# Designing a nanobody against a DUF4286 protein

A phenylalanine on a strand of the target, a DUF4286 domain-containing protein from Bacteroidota, offers a binder both a ring to pack against and a backbone to pair with. Beside it lies a helical surface of mixed hydrophobic and acidic residues.

Target: MYLQNVTFNIDTQAEVEFLSWMKTQHIPEIMATGLPTNFKILKLLTEVHNGGSTYSFQYAFETKQHYDIYEAIHFDGLIAKVDARYKGKYVFFASLLQEMDV

Starting nanobody: EVQLLESGGGEVQPGGSLRLSCAASGFTFSDYSMSWYRQAPGKQREWVSVITTEGSTYYAESVKGRFTISRDNAKNTLYLQMSSLRAEDTAVYYCVRLYKPGVIYYSGDYPYWGQGTLVTVKP

This is the structural model for those sequences.
Amino acid sequence: MYLQNVTFNIDTQAEVEFLSWMKTQHIPEIMATGLPTNFKILKLLTEVHNGGSTYSFQYAFETKQHYDIYEAIHFDGLIAKVDARYKGKYVFFASLLQEMDV
Amino acid sequence: EVQLLESGGGEVQPGGSLRLSCAASGFTFSDYSMSWYRQAPGKQREWVSVITTEGSTYYAESVKGRFTISRDNAKNTLYLQMSSLRAEDTAVYYCVRLYKPGVIYYSGDYPYWGQGTLVTVKP
Repeated sequence: MYLQNVTFNIDTQAEVEFLSWMKTQHIPEIMATGLPTNFKILKLLTEVHNGGSTYSFQYAFETKQHYDIYEAIHFDGLIAKVDARYKGKYVFFASLLQEMDV
Repeated sequence: EVQLLESGGGEVQPGGSLRLSCAASGFTFSDYSMSWYRQAPGKQREWVSVITTEGSTYYAESVKGRFTISRDNAKNTLYLQMSSLRAEDTAVYYCVRLYKPGVIYYSGDYPYWGQGTLVTVKP
């Protein structure tokens, strides 16, 4: 299982509306691509930076190929929608993780 | 300063061919996946094609077999070879720089869009 971790730091003034939009509009659109199988929303509690709140949005992929297709075809357009709505109010970082056997 | 400058658009008859180019500057071109999008009059921007840093290519179903994306990292240039053009391909075509893993992006840094080049396929 592969996990795309998309971390946003969002201005605190926009935080509540951003989470609402993510849950009701954006994440449903991401899941509608049919490529991620699950998601999680995590808030960073040990953050030491001021002016924003940090959230991890995690999307699970069954295979590397499903992730590669999603990243190549959909991810840039989906991030562009975040930028169109929250211009000047966020930074983000993305990474891909592989679940290791325990 | 990041710049993406598209060229090669114009008018063409149905069944014709065009080659779009995108000259990139202000960044290490080979580190980025690159994409083409298009926007027809009165429609939303739609994805056309992508080429990854590893050279893998993917295409929207509507252009498969007719369009070919390529890149020349030595010339910092992205290409889109379009053939068998149809009236439905009429749009402004945009060169897009995609994300680089491990980089923090500020608002407006991703995705980065060129200004576009108009392709008109005459009916």

Numbering is sequential along each chain rather than by an antibody scheme. Initially, the nanobody's CDR3 loop meets that phenylalanine, target Phe92, and its surroundings, while CDR2 and the framework touch target Ala72 and Ile73. All structures and outcomes here are computed predictions, untested by experiment. Residues below belong to the nanobody unless assigned to the target, and the parent sequence is the best design so far.

Candidate 1. Threonine in place of Val50, in CDR2, ranks better and is carried forward. Similar in shape to valine, threonine still rests against target Ala72 and adds a hydrogen bond to its backbone, which probably explains the gain. Tyr58 also reaches target Ile73.

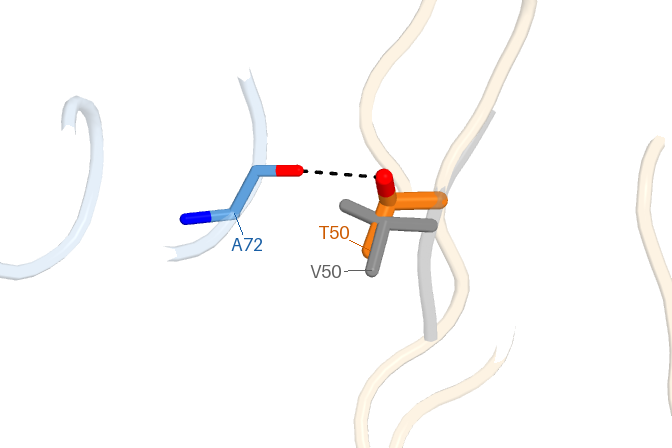
Threonine (new, orange) in place of Val50 (old, gray) is shown beside target Ala72 (blue). The close-ups each come from a single predicted structure, whose polar contacts are dashed; some don't hold up in repeat predictions, and the text doesn't count them.

Candidate 2. Arginine in place of Tyr99 with serine in place of Ile104, both in CDR3, is far inferior by the score. In the parent sequence, Tyr99 lies against target Phe75, Phe92 and Ala94, and Ile104 against target Phe93. Polar replacements plausibly suit this hydrophobic patch poorly, and no reliable complex is predicted.

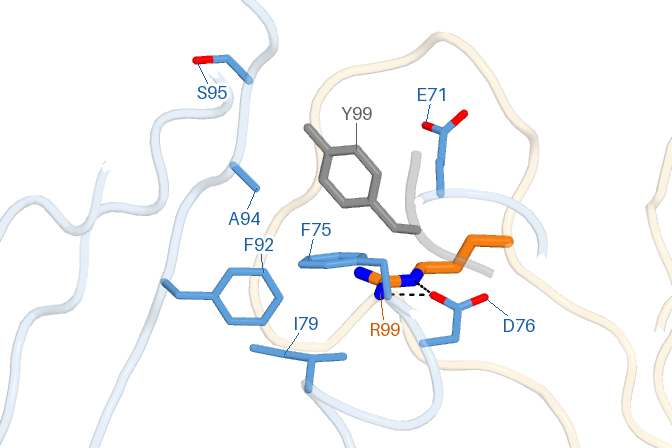
Arginine in place of Tyr99 is shown with target residues including Phe75, Phe92 and Ala94.

Candidate 3. Arginine in place of Gly108 with phenylalanine in place of Tyr110, both in CDR3, is predicted to improve binding, and both enter the parent sequence. Position 108 loses its backbone hydrogen bond to target Asp83 and finds no lasting partner. The ring at 110 stays on target Ile79 and Phe92 but gives up target Phe75 and Asp76, including a hydrogen bond to the latter. These losses do not explain the gain.

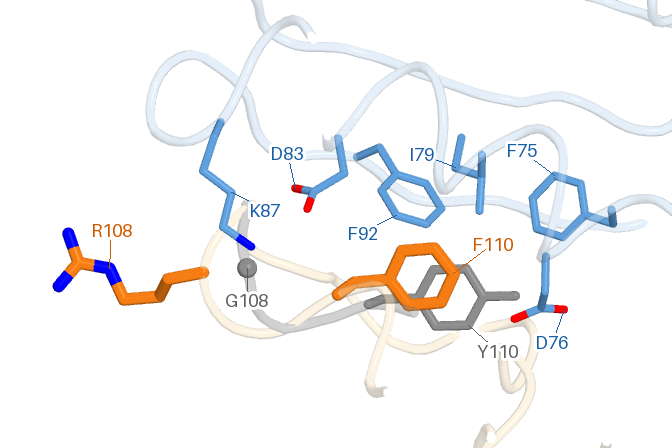
Arginine in place of Gly108 and phenylalanine in place of Tyr110 appear with target residues including Ile79, Asp83 and Phe92.

Candidate 4. With arginine in place of Ser35 in CDR1 and aspartate in place of Pro111 in CDR3, the design ranks far worse. Ser35 only grazes target Ala72, while Pro111 contacts target Ala80 and Asp83. The mutant cannot be placed confidently; arginine may crowd the interface, or aspartate may repel target Asp83.

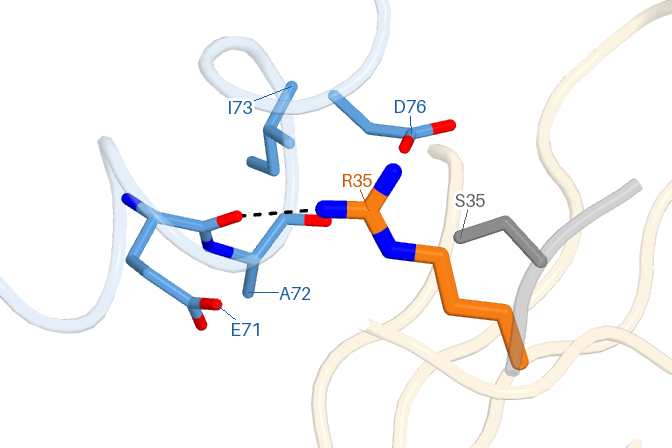
Arginine in place of Ser35 is shown with target Glu71, Ala72, Ile73 and Asp76.

Candidate 5. Arginine in place of Tyr99 with phenylalanine in place of Ile104 is predicted to be severely damaging. Their contacts around target Phe92 and Phe93 give way to an uncertain arrangement. Since position 104 stays hydrophobic this time, suspicion falls on the arginine.

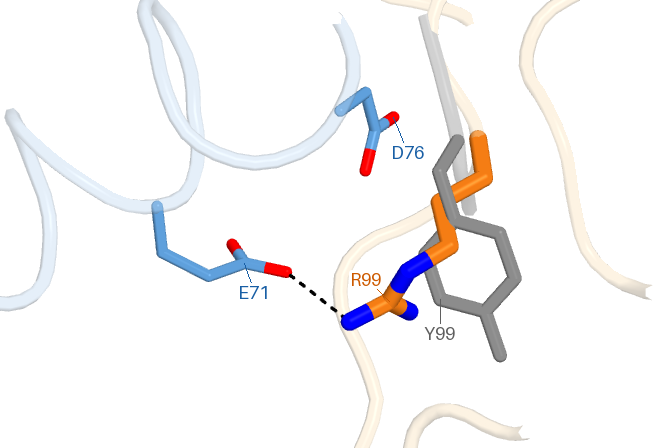
Arginine in place of Tyr99 appears with target Glu71 and Asp76, the parent overlaid on the new pose.

Candidate 6. Valine in place of Tyr99 with lysine in place of Ile104 ranks far worse. No dependable pose emerges. Valine may be too short to span target Phe75 and Phe92 as tyrosine does, and lysine may be a poor partner for target Phe93.

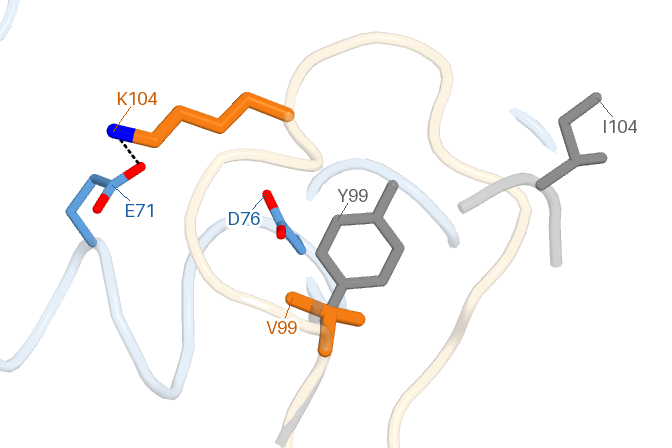
Valine in place of Tyr99 and lysine in place of Ile104 appear with target Glu71 and Asp76, the parent overlaid.

Candidate 7. Serine in place of Leu98 with phenylalanine in place of Ser107, both in CDR3, is inferior by the score. Position 98 trades packing against target Asp76 for a hydrogen bond. Ser107 hydrogen-bonds to the backbone of target Gly88 and Tyr90, whereas phenylalanine holds no stable contact, and Phe110 also leaves target Ile79. The losses apparently outweigh the new bond.

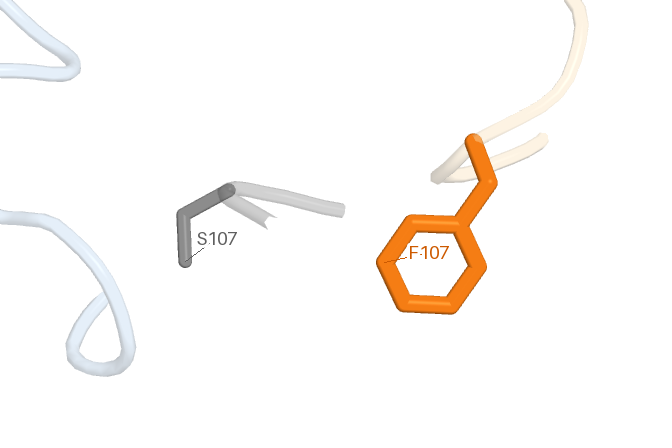
Phenylalanine in place of Ser107 is shown with the parent overlaid and no target residue near enough to draw.

Candidate 8. Leucine in place of both Arg97 and Tyr105, in CDR3, is predicted to impair binding greatly. Arg97 merely brushes target Asp76, but Tyr105 pairs its backbone with target Phe92 and packs against it. The mutant's placement is uncertain. The tyrosine ring may steady that pairing, although Arg97 could also support the loop.

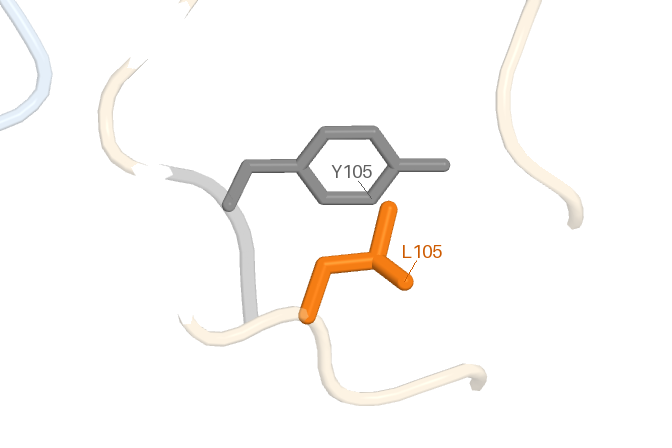
Leucine in place of Tyr105 is shown with the parent overlaid and no target residue in drawing range.

Candidate 9. Methionine in place of Thr50 with leucine in place of Ser107 is far inferior by the score. Two small hydroxyl residues, hydrogen-bonded to target Ala72 and Gly88 respectively, become larger and nonpolar. Either mutation could account for the lack of a credible pose.

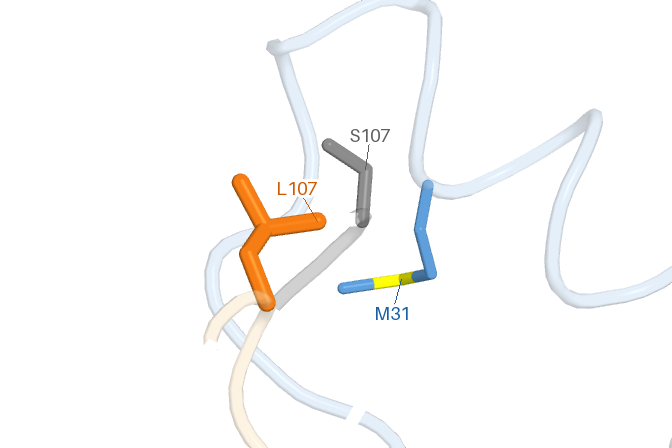
Leucine in place of Ser107 appears with target Met31, the parent overlaid.

Candidate 10. Glutamate in place of Val103 with glycine in place of Arg108, both in CDR3, is superior by the score and becomes the parent sequence. Position 103 still only skims target Phe92 and Phe93, and now target Ala94 too. The restored glycine lightly touches target Asp83, and Ser107 gains packing against target Gly88, while Ile104 and Phe110 lose target Phe93 and Phe92 respectively. Glycine may let the loop settle, but the two effects cannot be separated.

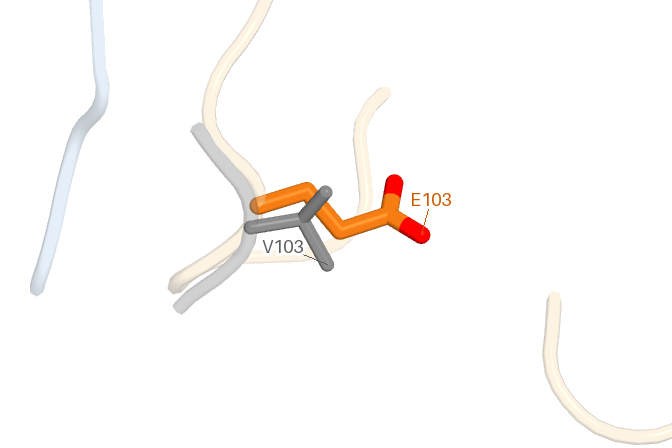
Glutamate in place of Val103 is shown with no target residue near enough to draw.

Candidate 11. Asparagine in place of both Tyr105 and Ser107 ranks far worse. The original residues pair with the backbone of target Phe92 and Tyr90, whereas the mutant has no trustworthy placement. Asparagine could in principle make the same backbone bonds, so side-chain fit probably matters too.

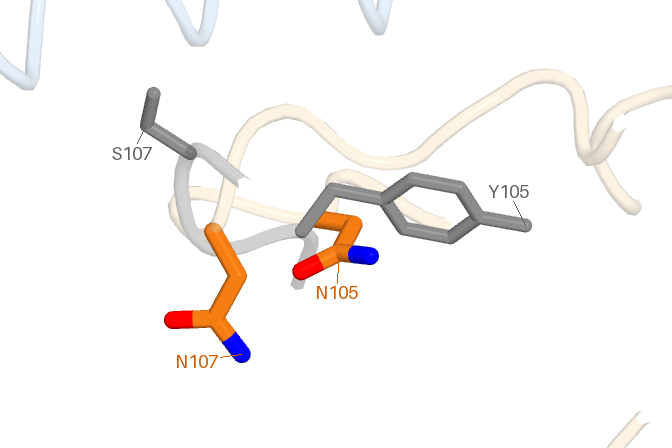
Asparagines in place of Tyr105 and Ser107 are shown with the parent overlaid and no target residue in drawing range.

Candidate 12. Isoleucine in place of Tyr58, in CDR2, with lysine in place of Leu98 is predicted to be highly damaging. Tyrosine covers target Ile69, Ala72 and Ile73, but isoleucine reaches only the last. Lysine adds salt bridges to target Glu71 and Asp76, yet backbone hydrogen bonds from Tyr99 to target Asp76 and from Gly102 to target Ala94 disappear. The charge pairs and other new contacts seemingly fail to repay these losses.

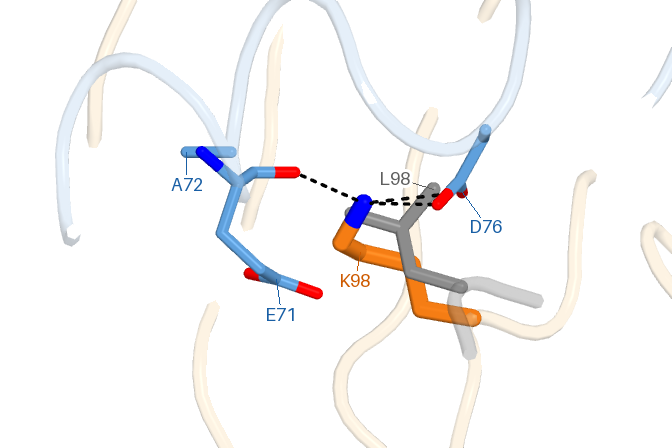
Lysine in place of Leu98 is shown with target Glu71, Ala72 and Asp76.

Candidate 13. Arginine in place of Tyr99, alone, is far inferior by the score. Arginine retains target Phe75 and Asp76, hydrogen-bonds to target Tyr67 and forms a salt bridge with target Glu71. However, it abandons target Phe92, Phe93 and Ala94, and Gly102 loses its bond to the last. Tyrosine's value thus appears to lie in bridging helix and strand.

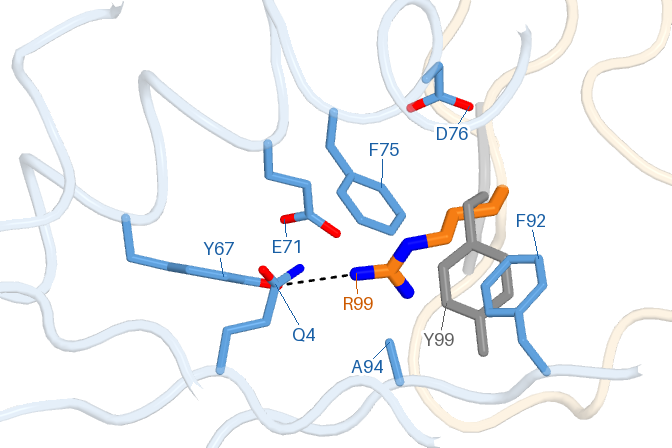
Arginine in place of Tyr99 is shown with target residues including Tyr67, Glu71, Phe75 and Phe92.

Candidate 14. With arginine in place of Glu103, the design ranks worse. Both side chains make only glancing contact with target Phe92 and Phe93. Gly102 loses its backbone bond to target Ala94, although Ile104, Gly108 and Phe110 gain contacts. The contacts give no clear explanation; an effect on loop shape is possible.

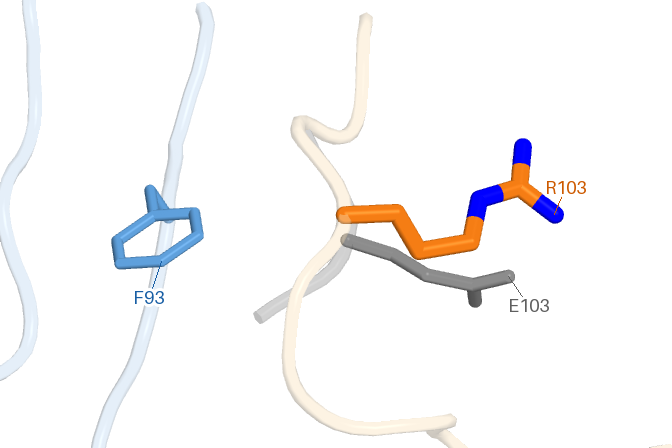
Arginine in place of Glu103 is shown with target Phe93.

Candidate 15. Aspartate in place of Ser107 with lysine in place of Gly108 is predicted to impair binding severely. Ser107 hydrogen-bonds to target Asp83 in the parent sequence, with Gly108 alongside. The mutant gives no reliable complex, perhaps because two carboxylates repel or lysine restricts the loop.

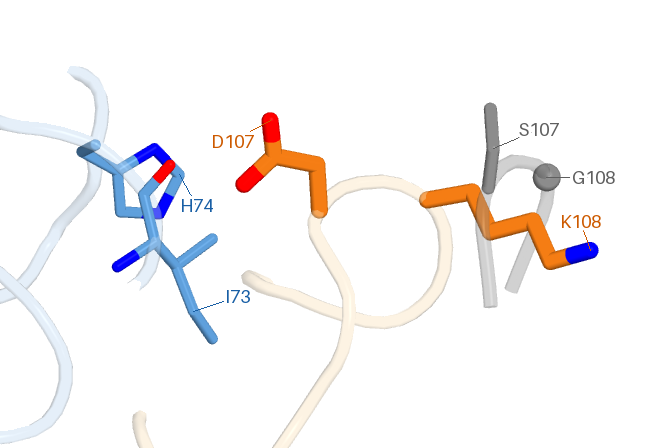
Aspartate in place of Ser107 and lysine in place of Gly108 appear with target Ile73 and His74, the parent overlaid.

Candidate 16. Leucine in place of Ser107 with tyrosine in place of Phe110 ranks far worse. Its pose is unresolved. Phe110 rests on target Ile79, as tyrosine does in earlier designs, so the likelier cause is leucine, which lacks serine's hydrogen-bonding hydroxyl.

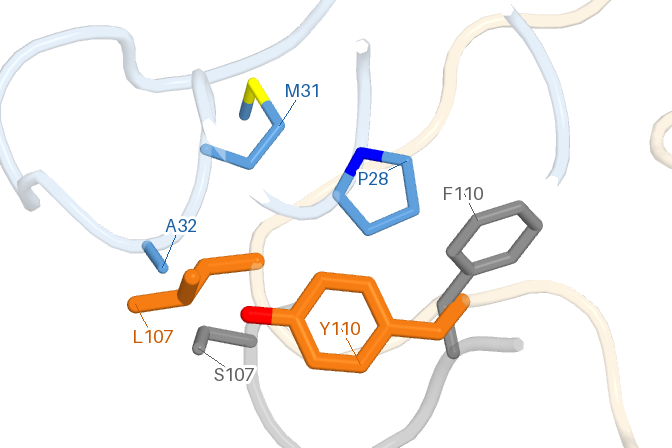
Leucine in place of Ser107 and tyrosine in place of Phe110 appear with target Pro28, Met31 and Ala32, the parent overlaid.

Candidate 17. Tryptophan in place of Ser107, alone, is predicted to be severely damaging. Serine nestles against target Lys87, Gly88 and Tyr90 while bonding to target Asp83; with tryptophan, no convincing pose remains. This polar niche probably cannot accommodate a large ring.

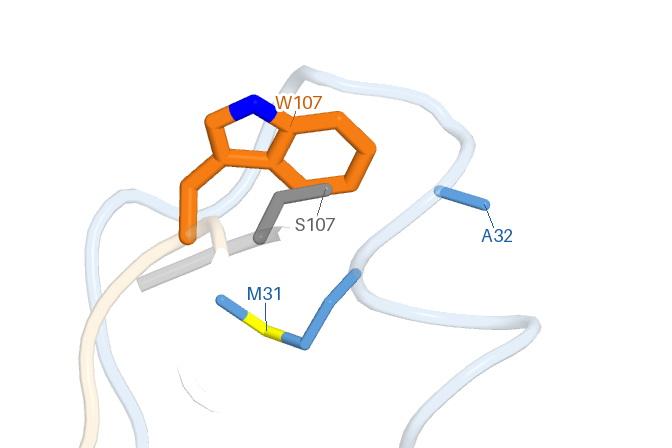
Tryptophan in place of Ser107 appears with target Met31 and Ala32, the parent overlaid.

The best design is candidate 10, which differs from the start by Thr50, Glu103 and Phe110. It ranks far better than the starting nanobody, and its interface is predicted with moderate confidence.

Final nanobody: EVQLLESGGGEVQPGGSLRLSCAASGFTFSDYSMSWYRQAPGKQREWVSTITTEGSTYYAESVKGRFTISRDNAKNTLYLQMSSLRAEDTAVYYCVRLYKPGEIYYSGDFPYWGQGTLVTVKP

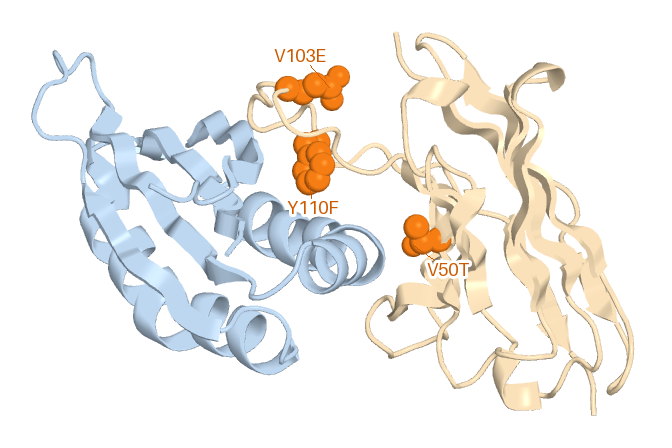
The final complex shows the target in pale blue and the nanobody in pale orange, with side chains that differ from the start as orange spheres.

The predictions favor a binder that pairs its CDR3 backbone with the target strand, through Gly102, Tyr105 and Ser107, while covering the neighboring helical surface. Single mutations give the firmest guidance: threonine at 50 to bond with target Ala72, aromatic tyrosine at 99 to span target Phe75 and Phe92, small polar serine at 107, and glutamate over arginine at 103. Support for the rings at 58, 105 and 110, leucine at 98 and glycine at 108 is less certain because it comes from paired mutations. The predictions disfavor bulk at 107 and trading hydrophobic packing for salt bridges, even beside the target's acidic residues.